Target, the flagellar assembly factor FliW from Ignavibacteria: MSDIKEIKFNLIKVTTEQFAALDIPTEDQKIVFNSSFKFGLSFEEKRIGVFTNFSYLTDKMPFLLLESGCHFTIEEDYWDKISNKETKSALLPKGFVSHLLMLSVGTARGILHAKTENTPYNEFIIPLINVTEAVKADIELSDNREIK

Starting nanobody: DVQLVESGGGSVQAGGSLRLSCAASGKTSSLFLMGWFRQAPGKEREGVAAGDRRFGNTYYADSVKGRFTVSLDNAENTVYLQMNSLKPEDTALYYCAALTKNAEITSGSSKFPYWGQGTQVTVSS

In silico complex, binder last:
Amino acid sequence: MSDIKEIKFNLIKVTTEQFAALDIPTEDQKIVFNSSFKFGLSFEEKRIGVFTNFSYLTDKMPFLLLESGCHFTIEEDYWDKISNKETKSALLPKGFVSHLLMLSVGTARGILHAKTENTPYNEFIIPLINVTEAVKADIELSDNREIK
Amino acid sequence: DVQLVESGGGSVQAGGSLRLSCAASGKTSSLFLMGWFRQAPGKEREGVAAGDRRFGNTYYADSVKGRFTVSLDNAENTVYLQMNSLKPEDTALYYCAALTKNAEITSGSSKFPYWGQGTQVTVSS
């Protein structure tokens, strides 16, 4: 992470990809939290998408779901360093990916609060996520249609 | 407007297997989660299993975990439920249900907006 503060990137788009609130569980049911993350690349636009999916479940069935996306542009000098024009791919250092993920989790937490304000679902908070545990290695991304 | 059609129900002996299918038609591009619910006589409908289209996450009720497997074929807009090691208590009317991806917010809660007609599964001792 020592070079991360020299990388110029911008958050340029935030999306709510999915939100659903279903029947709230009874007090006797165990509640479980799940998280999933995906990364996408638009090679032409030099953009990285970070998609976070959070769900709360009872008996392993979901009752509160949120997927949000954060879209970042990468400054040209750093993009040239990490990209491969032949394969239309980019190799992202794990520290950089972790940083983007941390920002994206925080964004999702705010979205969930706003979506659930003044409802019983507002008590469900996305917990602190250990991004260094979630991102253990550098990530190679190929061009991905999902990030438009 | 999405229509869901289940198939594959029937009668089996305890310990047997069945595979349910649910095909979605209509405006299916907005589907993000498909799943299975069941209702036994005199009981409330309960969730069984579900899968999401985007992350491939699967969800199972504790009573069926390890015995049932949900899978999705996104190209065919179809969800499957493989039911193994069936027990008499699995006897129920099984419904397919689906959620659409919708950026618009309905305040409070939302139910699954799309349901199939149900397919009967009967497990005899």

The site lay mostly on FliW's strands. It included the stretch from E17 to A21, the following loop residues L22 and D23, nearby T119 and Y121, and a surface formed by S36, F37, K38, F51, N53, L65 and E67. At the start, the binder's CDR2 rested F55 on that surface, while CDR1 and CDR3 met target residues between Q18 and L22. Numbering is sequential along each chain, with no antibody scheme. All structures and effects on binding here were computed, and none was tested experimentally.

The first mutant, F112->Y in CDR3, was predicted to be harmless but no improvement, so the starting sequence remained the working design. Either ring lay against target L22, and the added hydroxyl found no steady partner. A backbone hydrogen bond from binder T100 to target Q18 disappeared at no apparent cost.

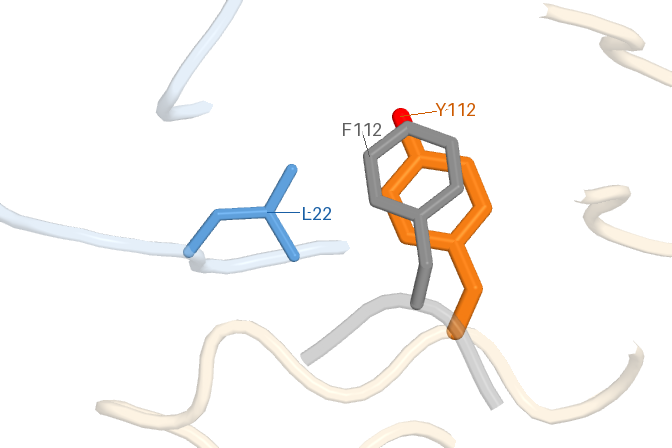
F112->Y beside target L22, with the old side chain in gray, the new one in orange and the target in blue. Only one of the repeated predictions is pictured each time, with dashes for its possible hydrogen bonds; the text counts only contacts that most of the models share.

The next mutant combined D52->Y in CDR2 with K101->N, S109->G and F112->Y in CDR3, and was expected to help. Binder D52 had made no lasting contact, whereas the tyrosine reached target Q18, N53 and L65 and hydrogen-bonded to E67. A large ring tipped with a hydroxyl plausibly suited this partly greasy, partly acidic patch better than a short carboxylate.

Binder K101 had only grazed target E17 and Q18, but N101 hydrogen-bonded to the E17 backbone. Binder G109 brushed the target, Y112 stayed on target L22, and I105 picked up target T119, while the T100 bond was lost again. Y52 and N101 looked like the main contributors, though neither was tested alone. All four mutations entered the working design.

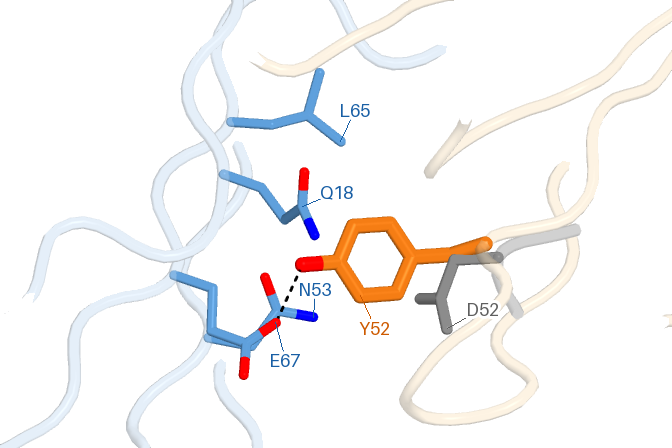
D52->Y with target Q18, N53, L65 and E67.

T106->W in CDR3 was predicted to be very harmful. The threonine had no stable contact with FliW, yet with tryptophan the nanobody could no longer be placed reliably. The bulky indole may have crowded the interface or altered the loop's shape.

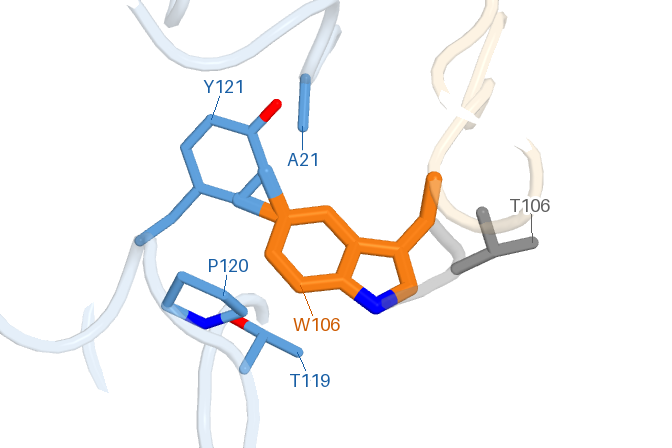
T106->W near target A21, T119, P120 and Y121.

Together, F32->Y in CDR1, A50->L and R54->Y in CDR2, and A103->F in CDR3 were expected to hurt badly. In the working design, F32 leaned on target Q18, and R54 formed a salt bridge with target E67 and a backbone hydrogen bond to K38. The two alanines lightly touched target M61 and F19, so larger residues may have lacked room. No convincing complex emerged, and the blame could not be divided.

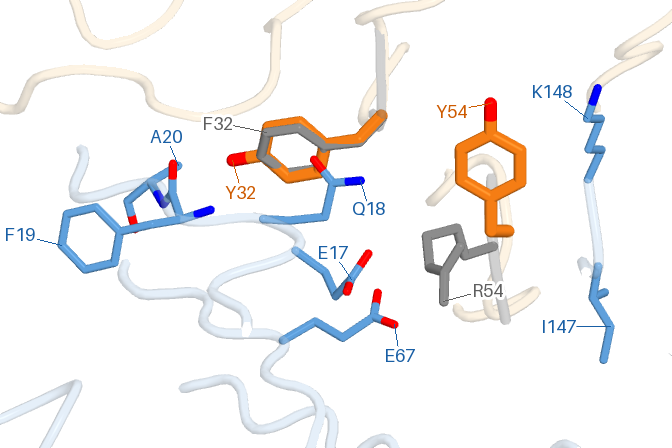
R54->Y and F32->Y overlaid on the earlier pose, with target E17 to A20, E67, I147 and K148.

A mutant carrying Y52->T, G109->S and Y112->R was predicted to be strongly harmful. Its binding mode was uncertain, leaving only the old contacts as a guide. Threonine probably could not span the distance to target L65 and E67 as tyrosine had, and arginine put a charge where a ring had covered hydrophobic target L22.

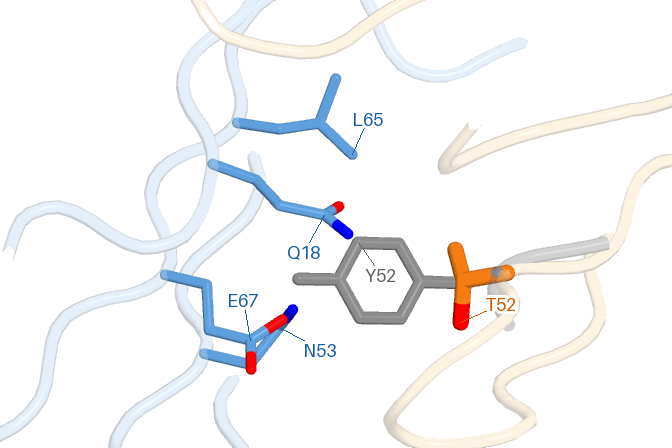
Y52->T with target Q18, N53, L65 and E67.

T106->I was expected to hurt. Isoleucine keeps threonine's branching but is larger and has no hydroxyl. The mutant had no dependable pose, and since T106 had no steady contact to lose, the contacts did not explain why.

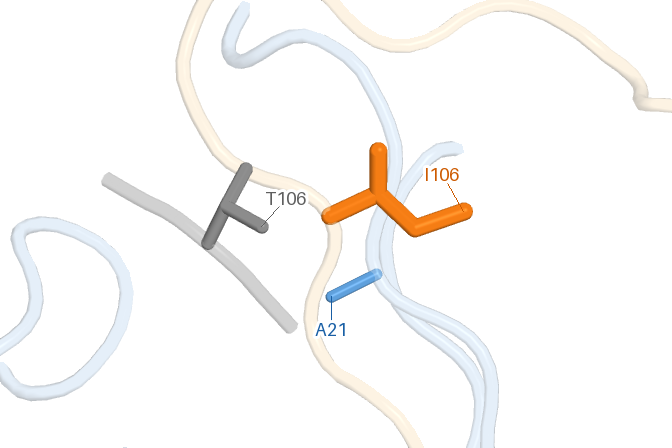
T106->I beside target A21.

Shortening a CDR3 side chain with L99->V was predicted to be harmful. The leucine had rested against target L22, and the mutant's position on FliW was unresolved. Valine is shorter and branches closer to the backbone, which may have suited this version of the loop poorly.

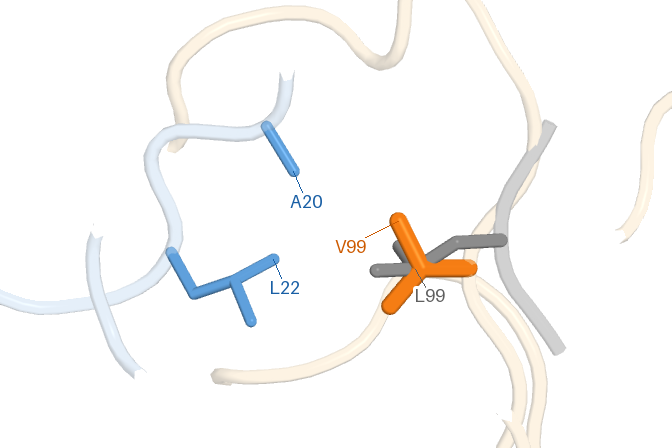
L99->V with target A20 and L22.

The combination of F32->T, R54->W and N101->Y was expected to hurt severely. It removed the ring on target Q18, the charge paired with target E67 and the amide at the E17 backbone. With all three CDRs altered and no trustworthy structure, no single cause could be picked out.

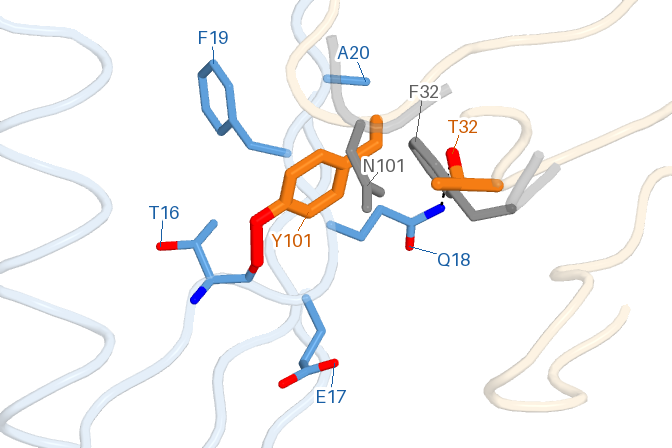
N101->Y and F32->T along target T16 to A20.

On its own, F32->L was predicted to be very harmful. Binder F32 had lain against target Q18, and leucine left the complex poorly defined. Both residues are hydrophobic, so the size or flat face of the ring was probably what mattered.

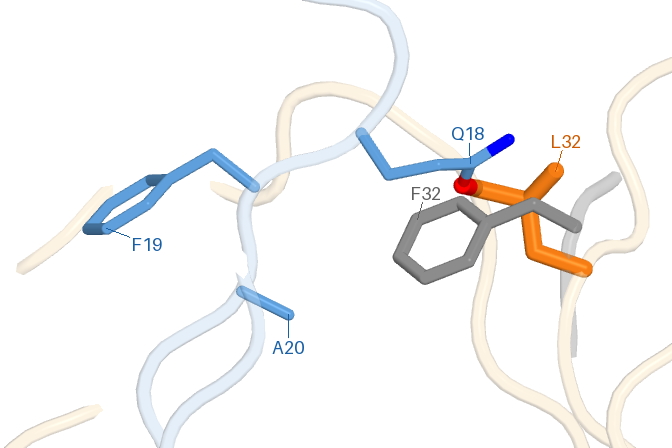
F32->L with target Q18, F19 and A20.

F32->L returned alongside Y52->I, T106->S and G109->W, a set expected to hurt greatly. Both binder rings on target Q18 were gone, and tryptophan replaced a glycine that had skimmed target A21, L22 and Y121. No clear binding mode remained. Since F32->L had been so damaging alone, this said little about the other three.

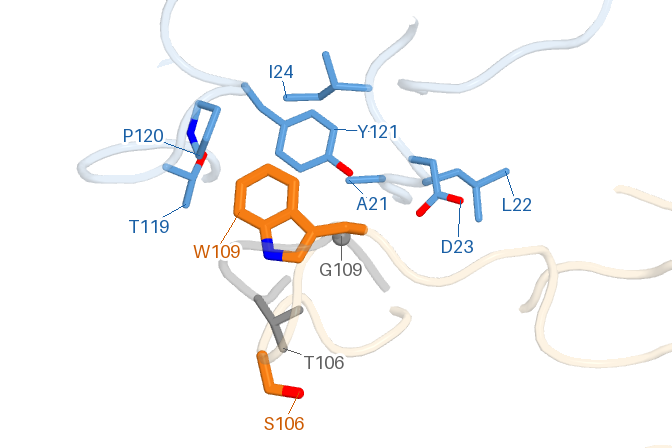
G109->W and T106->S near target A21 to I24 and T119 to Y121.

A50->I, F55->L, G109->I and S110->A were jointly predicted to be highly harmful. Binder F55 had spread across target S36, F37, K38, F51, N53 and E67, an area leucine would probably cover less well. Binder S110 had bonded to target A21 through its backbone, which alanine could in principle also do, while the isoleucines added bulk close to the target. Without a credible pose, lost packing and crowding both remained guesses.

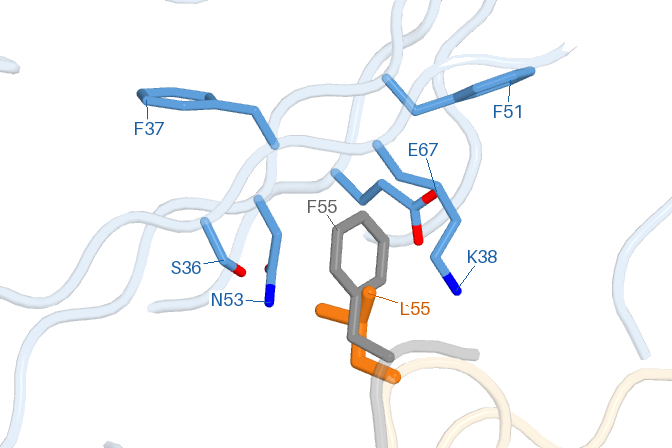
F55->L superimposed on the earlier pose, with target S36, F37, K38, F51, N53 and E67.

R54->G in CDR2, with N102->G and E104->L in CDR3, was expected to help greatly. Neither N102 nor E104 had held a steady contact. Now binder G102 made a backbone-to-backbone hydrogen bond with target F19, and L104 brushed target A21. Binder N101 gained a bond to the F19 backbone, A103 settled against target A20, and the S110 backbone switched partners from target A21 to D23.

Glycine allows backbone angles that other residues resist, which may have let CDR3 line up with the target strand. Meanwhile, G54 gave up arginine's salt bridge to target E67 and bond to K38, so those were dispensable in this combination. A close approach of like charges, binder K65 and target K60, also vanished. None of the three mutations was isolated, and all joined the working design.

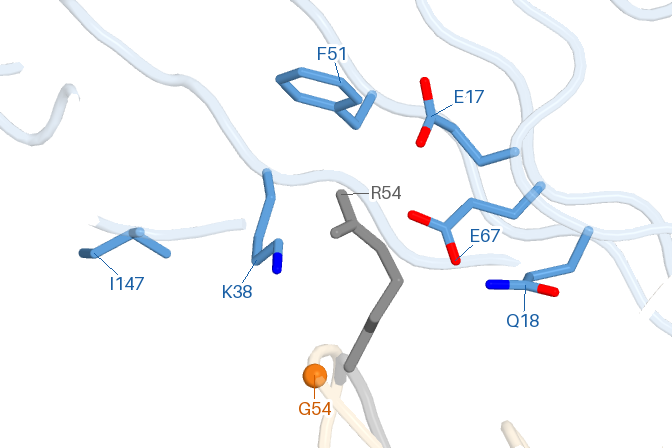
R54->G with target E17, Q18, K38, F51, E67 and I147.

T106->E was predicted to be harmless, with no real gain, and was not kept. Neither residue engaged FliW steadily, although binder A103 lost its packing on target A20 and S110 lost a remaining hydrogen bond to the target A21 backbone. The position may tolerate polar side chains better than bulky hydrophobic ones, but tryptophan and isoleucine had been tried in a different loop sequence.

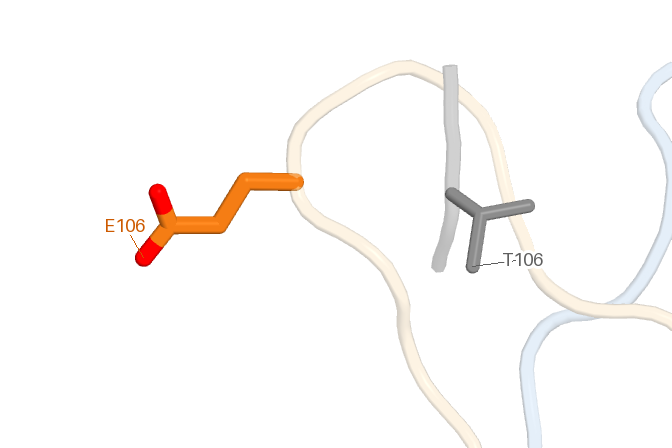
T106->E, with the old binder laid onto the new pose and no target residue near enough to draw.

L99->V, made again in the current working design, was predicted to be helpful and was carried forward. Valine kept the contact with target L22 and gave up the one with A20. Binder A103 traded packing on target A20 for a backbone-to-backbone bond with A21. Binder L104 gained target T119 and Y52 gained target Q18, while I105 stopped packing against target Y121 and S110 lost its bond to A21. The same mutation had been unfavorable earlier, so the smaller residue perhaps paid off only once the remodeled CDR3 could settle along the strand.

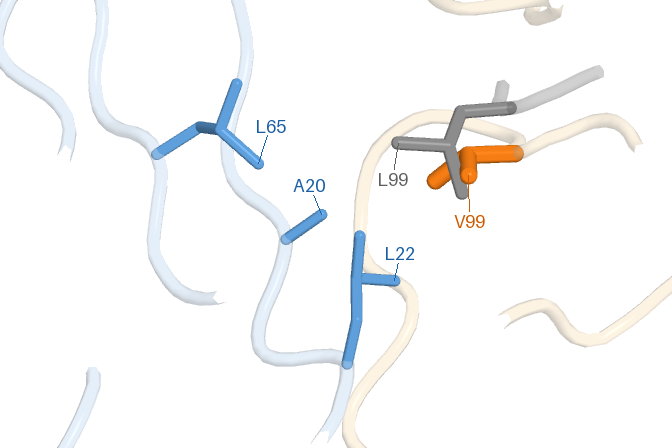
L99->V with target A20, L22 and L65.

F55->V, G102->H and L104->Y together were expected to hurt substantially. They removed the broad CDR2 ring, put a side chain on the glycine paired with target F19, and enlarged the leucine lying against target T119 and Y121. Any of these could have explained why the modeled complex became unreliable.

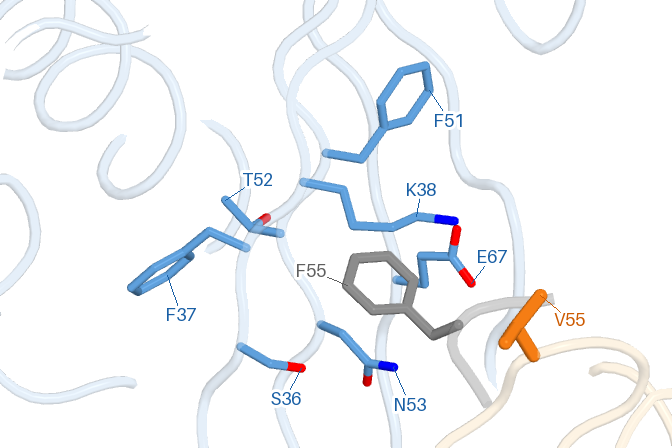
F55->V placed on the earlier pose, with target S36 to K38, F51 to N53 and E67.

The best design therefore carried D52->Y, R54->G, L99->V, K101->N, N102->G, E104->L, S109->G and F112->Y. It was predicted to bind far better than the start, with a confidently modeled interface.

Final nanobody: DVQLVESGGGSVQAGGSLRLSCAASGKTSSLFLMGWFRQAPGKEREGVAAGYRGFGNTYYADSVKGRFTVSLDNAENTVYLQMNSLKPEDTALYYCAAVTNGALITSGGSKYPYWGQGTQVTVSS

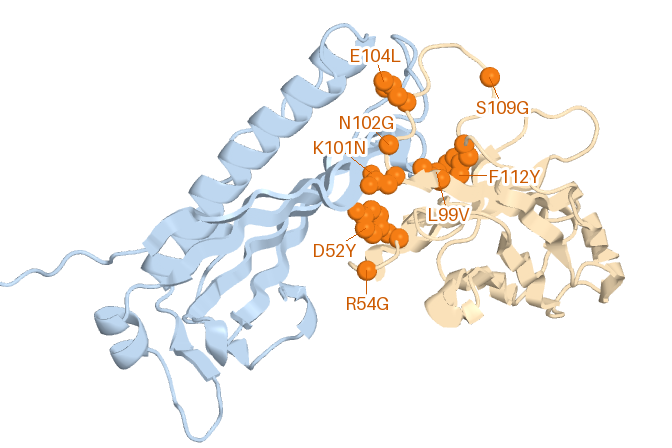
The final complex, with FliW in pale blue, the nanobody in pale orange and its mutated side chains as orange spheres.

Overall, the predictions favored a CDR3 that followed FliW's E17 to A21 strand through hydrogen bonds to its backbone. That meant a small amide at binder position 101 and glycine at 102, with the backbones of A103 and I105 pairing with target A21. Hydrophobic groups flanked this pairing: binder V99, I105 and an aromatic ring at 112 covered target L22, and binder L104 met target T119 and Y121.

They also favored aromatic residues at binder positions 32, 52 and 55, with phenylalanine on target Q18, tyrosine bonding to target E67, and phenylalanine across the patch around target F51. Salt bridges from binder D62 to target K60 and from binder K111 to target D23 added to the interface. The models argued against leucine at 32 and bulky hydrophobics at 106 and, less directly, against removing the rings at 52 and 55 or enlarging 50, 102 and 109. Valine at 99 was favored only after the mutations at 54, 102 and 104 were in place.